# Mutations in a nanobody designed against a DUF4258 protein

The target was a DUF4258 domain-containing protein from Alcaligenaceae.

Target sequence: MSDATMLRIIRQLAQDSCNVFVTSHAKKRMKQRRITLMQVLSCLRRGAIAERAHQDINGDWKCTMLYRWAGDEVSVAAALHRDNDGEWIAVVTVF

Starting nanobody, numbered sequentially rather than by an antibody scheme: DVQLVESGGGLVQPGGSLRLSCAASGFTFSIYEMGWFRQAPGKEREFIGAIMVRDNIILYAVSEWGRFTISRDNSKNTLYLQMNSLRPEDTAVYYCAAGRDTGPVSFDYYEYWGQGTLVTVSS

Co-folded model of the target and the binder:
């Protein structure tokens, strides 16, 4: 899957937060770094790919996205998952 | 036989807390992914979160962001859902589920389900 294709899919899915899920690791990182859910969602909706799309050992497509807004910067490591009902996003970590 | 039995539901005021339990039997608790779902009247079952076996990482839906915490106690074969800052829109029947190699957000992949416990949040 190309970076451009993955970015388009992530942006489309992130318009509806019901397609976005956060791991316990990412939740802990958000508290530690004082990163809000709105910053994470904005990164998924408006950010750019900072680390290339790749498949992990389980076949899941992963990338890192970066978003800068009003002096704030957030990076989101995201995984794209597919099931019978469609596609969804897991926020694996933030930094 | 596999059984999942939820408990801890009830009537609570807005802003209150509840801890739900899911007692599991009839399978090896530590090798199944286990999750919490809820169903409000007239709505489809909604994913809340799940514990993934591989990393013990917990995956959460964003709809109740920051208010719910999932945990498990393998020695008691029990899954927990701690719910804080409850709101009237949290009123639903809450279900626990167990499956292997499932998509953690899709109820279609879970093999086993409890009967549900009713949570009512009302002033």
């Amino acid at each position: 899957m190309s970076d451009a294709t993955m970015l388009r899919i992530i942006r489309q899915l992130a318009q509806d937060s019901c397609n976005v899920f956060v791991t316990s690791h990412a939740k802990k990182r958000m508290k530690q770094r004082r990163i809000t859910l709105m910053q994470v969602l904005s990164c998924l909706r408006r950010g750019a790919i900072a680390e290339r799309a790749h498949q992990d050992i389980n076949g899941d497509w992963k990338c890192t996205m970066l978003y800068r807004w009003a002096g704030d910067e957030v990076s989101v490591a995201a995984a794209l998952h597919r099931d019978n009902d469609g596609e969804w996003i897991a926020v694996v970590t933030v930094f | 036989d596999v059984q999942l039995v939820e408990s801890g539901g009830g009537l609570v005021q807005p802003g209150g807390s509840l801890r739900l339990s899911c007692a599991a039997s009839g399978f090896t608790f530590s090798i199944y992914e286990m999750g919490w779902f809820r169903q409000a009247p007239g709505k489809e079952r909604e994913f809340i979160g799940a514990i993934m076996v591989r990393d013990n990482i917990i995956l959460y839906a964003v709809s109740e962001w920051g208010r719910f915490t999932i945990s498990r106690d393998n020695s008691k074969n029990t899954l927990y859902l701690q719910m804080n800052s409850l709101r009237p829109e949290d009123t639903a029947v809450y279900y626990c589920a167990a499956g292997r190699d499932t998509g953690p957000v899709s109820f279609d992949y879970y093999e086993y389900w409890g009967q549900g416990t009713l949570v009512t949040v009302s002033s």

Every structure and every change in binding described here was predicted by computation, and none was measured.

## The CDR2 and CDR3 loops

The first variant, L59→F in the binder's CDR2, was predicted to destabilize the complex relative to the starting design, which remained the baseline. L59 had rested against target F21, T23 and W88, all on strands. With phenylalanine, the binder could not be placed reliably, so any poor fit of the rigid ring was only an inference.

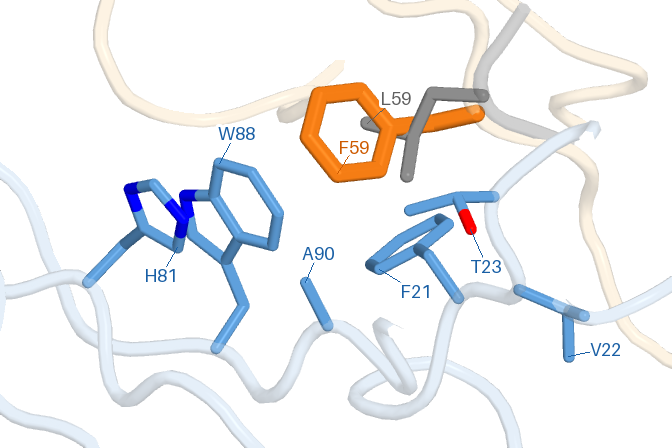
Binder L59→F beside target F21, V22, T23, H81, W88 and A90, with the old side chain gray, the new one orange and target residues blue. These views use one predicted model apiece and draw its polar contacts as dashes; only those that persist from model to model count as bonds in the text.

D101→R, in CDR3, was predicted to stabilize the complex greatly and became part of the baseline. Neither side chain made a lasting contact with the target, so contacts did not explain the gain. Reversing the charge might have altered the loop's shape or its longer-range electrostatics.

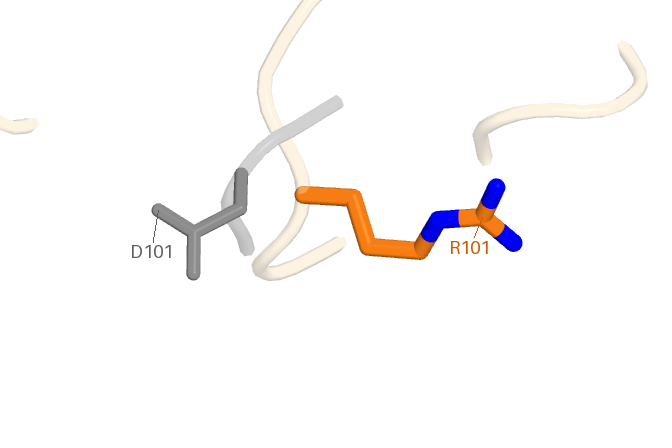
Binder D101→R, with no target residue near enough to be drawn.

Back in CDR2, D55→I brought a large predicted destabilization. D55 had no consistent partner on the target, and the variant had no dependable binding geometry. Aspartate often supports tight turns that β-branched isoleucine fits poorly, so the cost may have arisen within the loop.

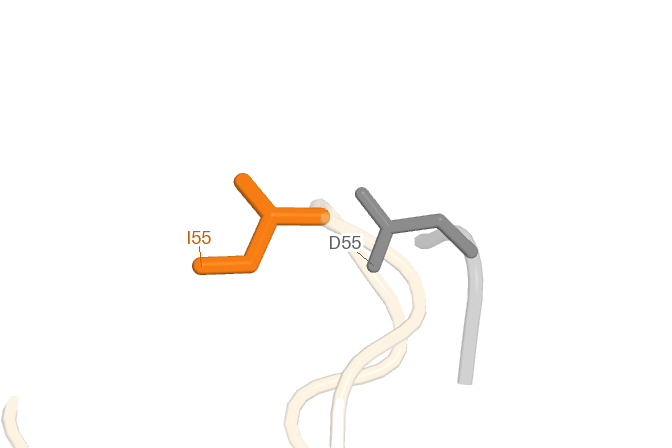
Binder D55→I laid onto the earlier design's pose, with no target residue close enough to show.

The pair N56→L and L59→M was predicted to destabilize the complex severely. N56 had made no regular target contact, whereas L59 had touched target F21, T23 and W88. The variant's placement was uncertain, and the loss could not be assigned to either mutation alone.

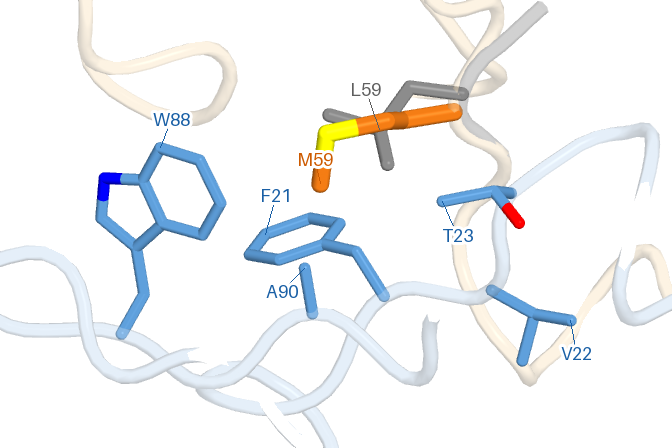
Binder L59→M near target F21, V22, T23, W88 and A90.

With L59→S, the predicted complex was far less stable than the baseline. No trustworthy arrangement emerged to show new contacts. Small, polar serine probably could not cover the largely nonpolar patch of target F21, T23 and W88 as leucine had.

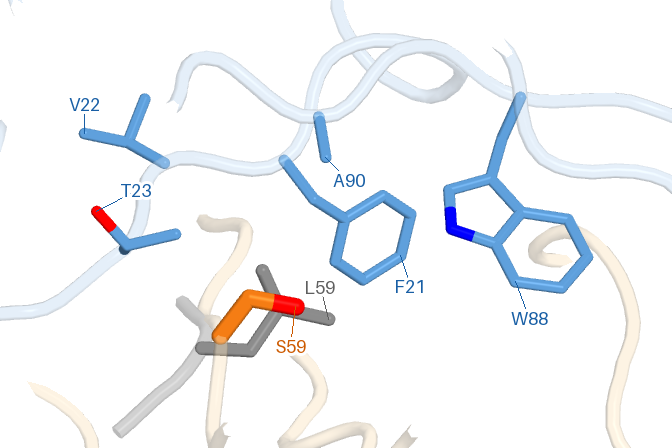
Binder L59→S among target F21, V22, T23, W88 and A90.

N56→R was also predicted to be strongly destabilizing. Neither asparagine nor arginine engaged the target consistently, leaving the result unexplained by contacts. The loop may have accommodated a long side chain poorly at this position.

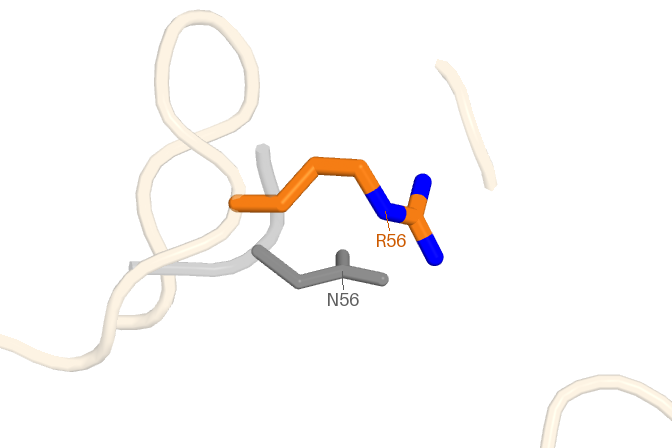
Binder N56→R, with the old binder laid onto the new pose and no target residue within drawing range.

## CDR2 against target F21, T23 and S24

I58→S lowered the predicted stability of the complex. Binder I58 had packed against S24, in a target helix, while its backbone hydrogen-bonded to that residue's backbone and side chain. Serine kept the hydrogen bonding but lost the packing, and a new hydrogen bond from binder R54 to target N58 apparently did not compensate.

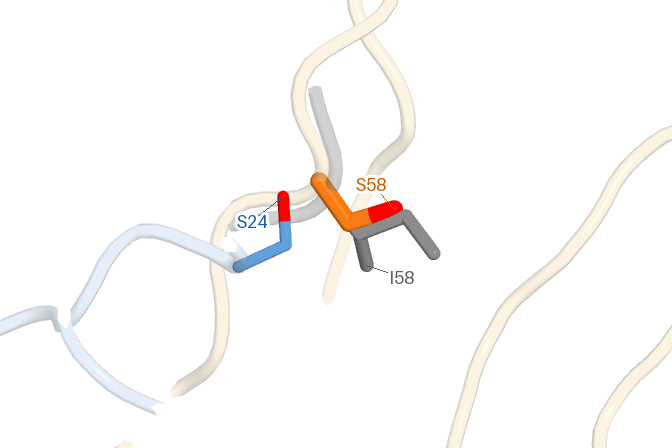
Binder I58→S next to target S24.

One position earlier, I57→L was predicted to destabilize the complex. Leucine still touched target T23, as isoleucine had, but binder I58 lost a hydrogen bond to target S24 and binder A61 lost contact with target F21. Moving the side chain's branch point may have shifted the surrounding segment.

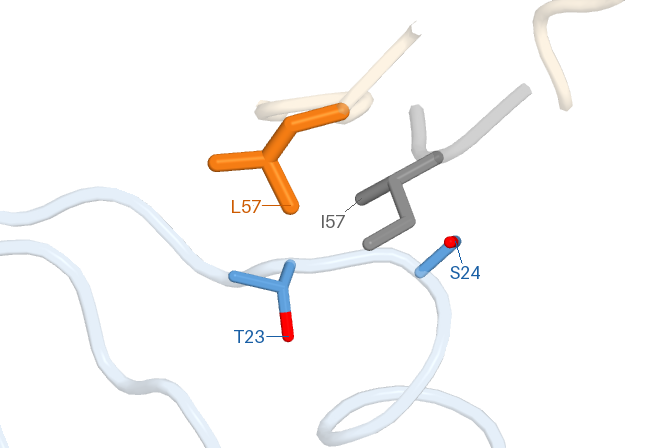
Binder I57→L beside target T23 and S24.

For I58→L, the predicted destabilization was large. The binder no longer had a well-defined position, so the fate of its contacts with target S24 was unknown. Since both serine and leucine fell short, the position seemed to favor isoleucine's β-branched shape, which may hold the backbone extended for hydrogen bonding.

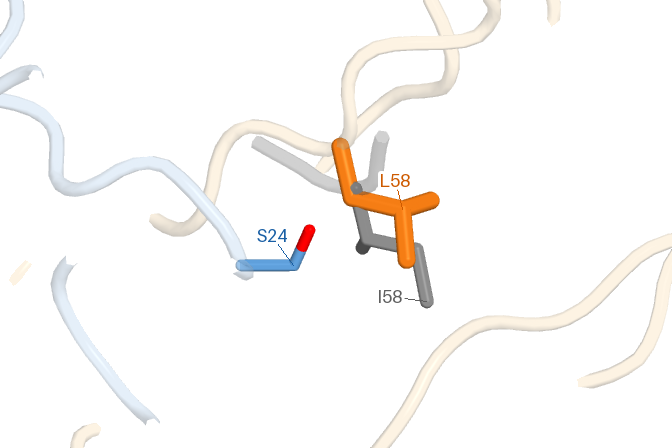
Binder I58→L alongside target S24.

L59→I left the modelled complex less stable than the baseline. Isoleucine retained target F21 and W88 but no longer reached T23. Binder M52 gained contact with target W88 while binder V105 lost it, binder A61 parted from target F21, and binder I58 gave up a hydrogen bond to target S24. Matching leucine's size and hydrophobicity was apparently not enough.

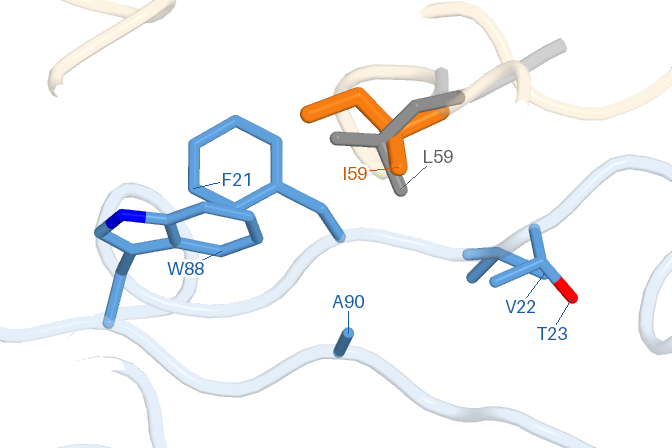
Binder L59→I with target F21, V22, T23, W88 and A90.

Together, I57→Q and L59→Q were predicted to destabilize the complex sharply. Both original residues had packed against target T23, with L59 also covering F21 and W88, but the variant gave no credible bound arrangement. Burying polar amides there would plausibly be costly, although neither mutation was tested alone.

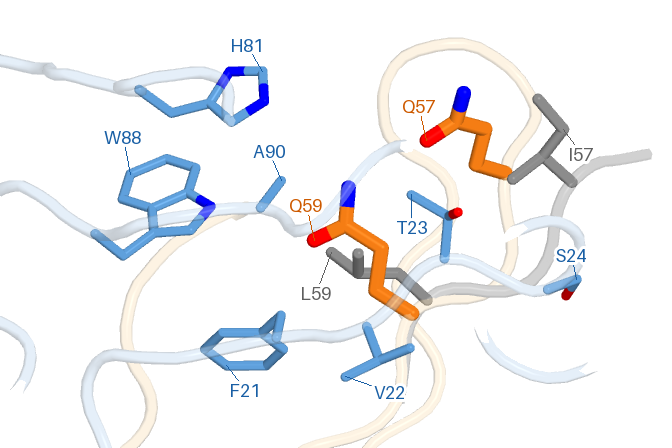
Binder I57→Q and L59→Q near target F21, V22, T23, S24, H81, W88 and A90.

Combining I57→T with L59→F gave a predicted destabilization as well. T57 maintained contact with target T23. F59 touched target T23, W88 and A90 but not F21, and binder I58 again lost a hydrogen bond to target S24. The ring's failure to cover F21 might explain why L59→F had also fared poorly alone, while the threonine's share remained unclear.

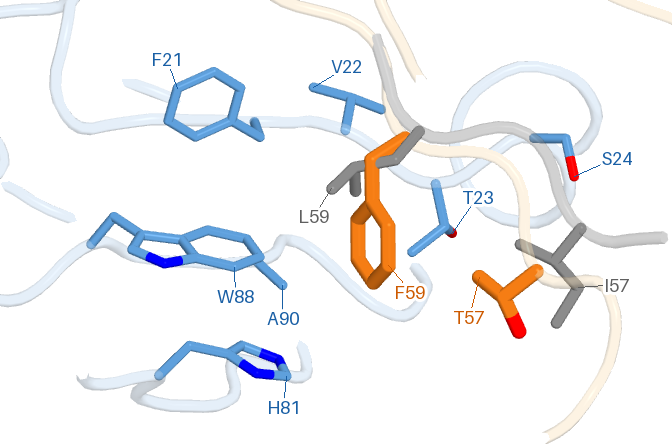
Binder I57→T and L59→F near target F21, V22, T23, S24, H81, W88 and A90.

## CDR3 near target W88, D83 and D85

In CDR3, V105→L was predicted to make the complex much less stable. V105 had lain against target F21 and W88, the same aromatic residues that binder L59 used. The variant could not be positioned with confidence, but the longer leucine may have crowded this shared patch.

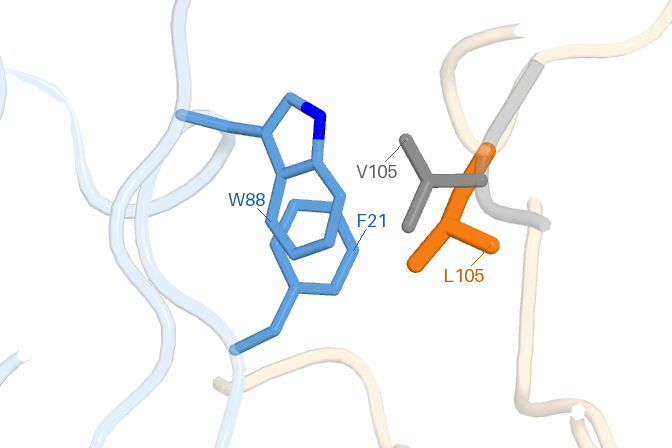
Binder V105→L beside target F21 and W88.

P104→H was predicted to stabilize the complex and joined D101→R in the baseline. Proline had touched target W88 in the starting design but had no persistent contact once R101 was present. Histidine only grazed target H81 and D83. A polar ring might suit those polar neighbors, or removing proline might have relaxed the loop, but such faint contacts could not settle the cause.

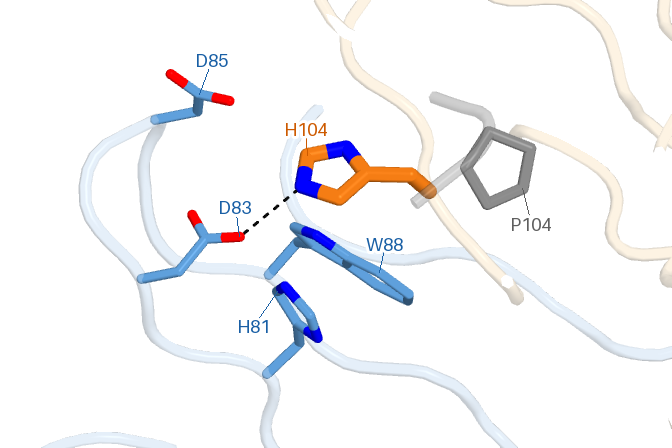
Binder P104→H near target H81, D83, D85 and W88.

Y109→R left the predicted stability essentially unchanged and was not kept. Tyrosine had packed against D85, in a target loop, and hydrogen-bonded to it. Arginine preserved the packing and formed a salt bridge instead. Charged groups pay a price for shedding water, which may have made this an even trade.

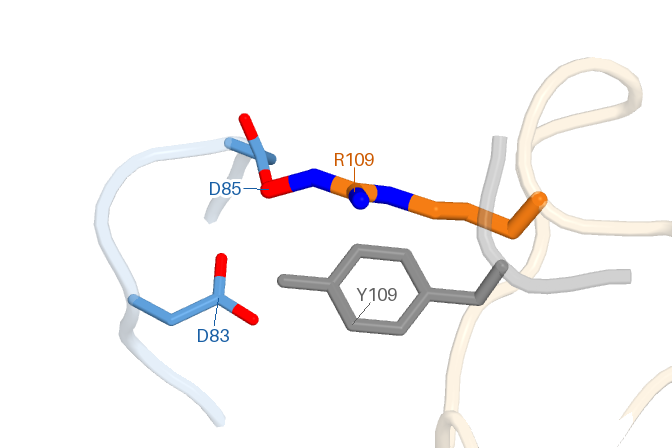
Binder Y109→R beside target D83 and D85.

## Contact residues and their neighbors in both loops

On the baseline carrying H104, I58→L was again predicted to destabilize the complex greatly. Isoleucine's packing and backbone hydrogen bonds with target S24 gave way to an unresolved binding geometry. The preference for isoleucine therefore held with either residue at binder position 104.

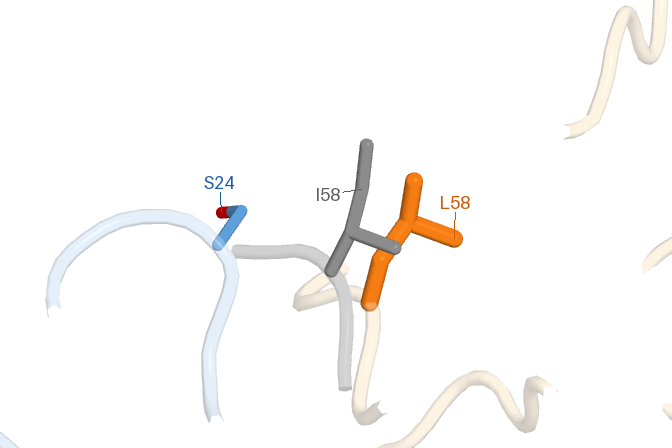
Binder I58→L next to target S24.

The prediction for V105→I was roughly neutral, so valine stayed. Isoleucine contacted target F21 and W88, just as valine had. Both are β-branched, and the contrast with leucine suggested that the branch point mattered more than an extra carbon.

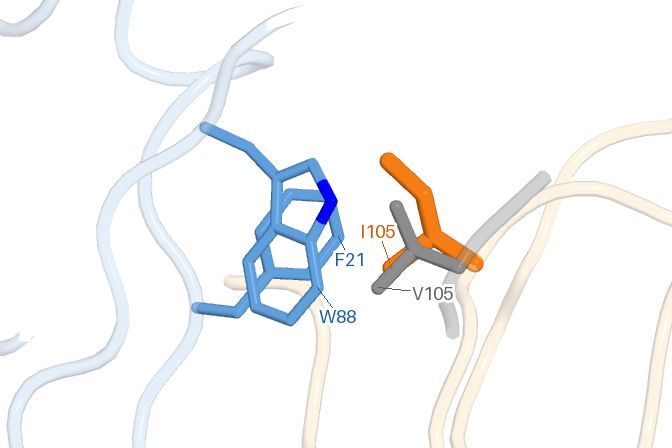
Binder V105→I with target F21 and W88.

N56→G and D108→A together were predicted to stabilize the complex, and both were retained. Neither position held a steady target contact before or after, so contacts offered no explanation. Glycine might have eased a turn in CDR2. Alanine removed a negative charge that had sat near target D85 in the starting design, though that approach was not seen in the current baseline. Neither mutation could be credited separately.

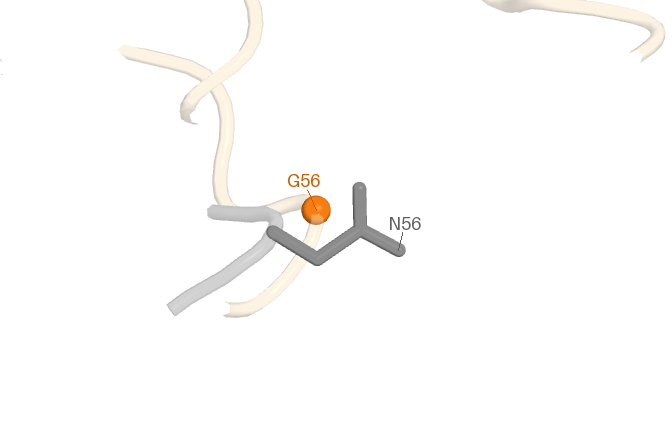
Binder N56→G, with no target residue near enough to appear.

## The interface as a whole

The best design carried N56→G, D101→R, P104→H and D108→A, and was predicted to form a far more stable complex than the starting nanobody, with a confidently modelled interface.

Its sequence: DVQLVESGGGLVQPGGSLRLSCAASGFTFSIYEMGWFRQAPGKEREFIGAIMVRDGIILYAVSEWGRFTISRDNSKNTLYLQMNSLRPEDTAVYYCAAGRRTGHVSFAYYEYWGQGTLVTVSS

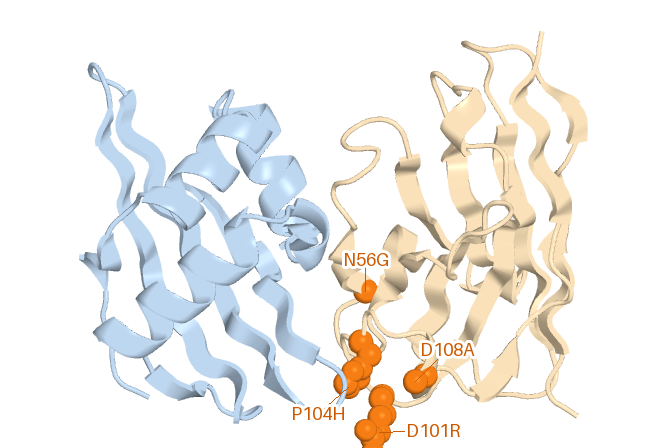
The whole final complex, with the target pale blue, the binder pale orange and the side chains that differ from the start as orange spheres.

Much of the modelled interface came from binder framework residues that were never varied. F47 and A61 lay against target F21, V62 met target S17 and L37, and W65 covered target V22, K27, M30 and L37. Binder Y60 paired its backbone with target V22 and packed against target S24 and K27, while the backbone of binder F68 hydrogen-bonded to target K27.

Among the tested positions, the predictions favored precisely shaped aliphatic side chains on the binder: isoleucine at 57 against target T23, isoleucine at 58 where the backbone bonded to target S24, leucine at 59 across target F21, T23 and W88, and valine or isoleucine at 105 against the same aromatic pair. At binder position 109, tyrosine and arginine served about equally as partners for target D85.

Around that core, the predictions favored arginine at binder position 101, histidine at 104, and glycine at 56 together with alanine at 108, although none made a firm target contact. They argued against isoleucine at 55, arginine at 56, leucine at 105, and polar or aromatic replacements of the kinds tried at 57 to 59, where even exchanging leucine and isoleucine was predicted to destabilize the complex.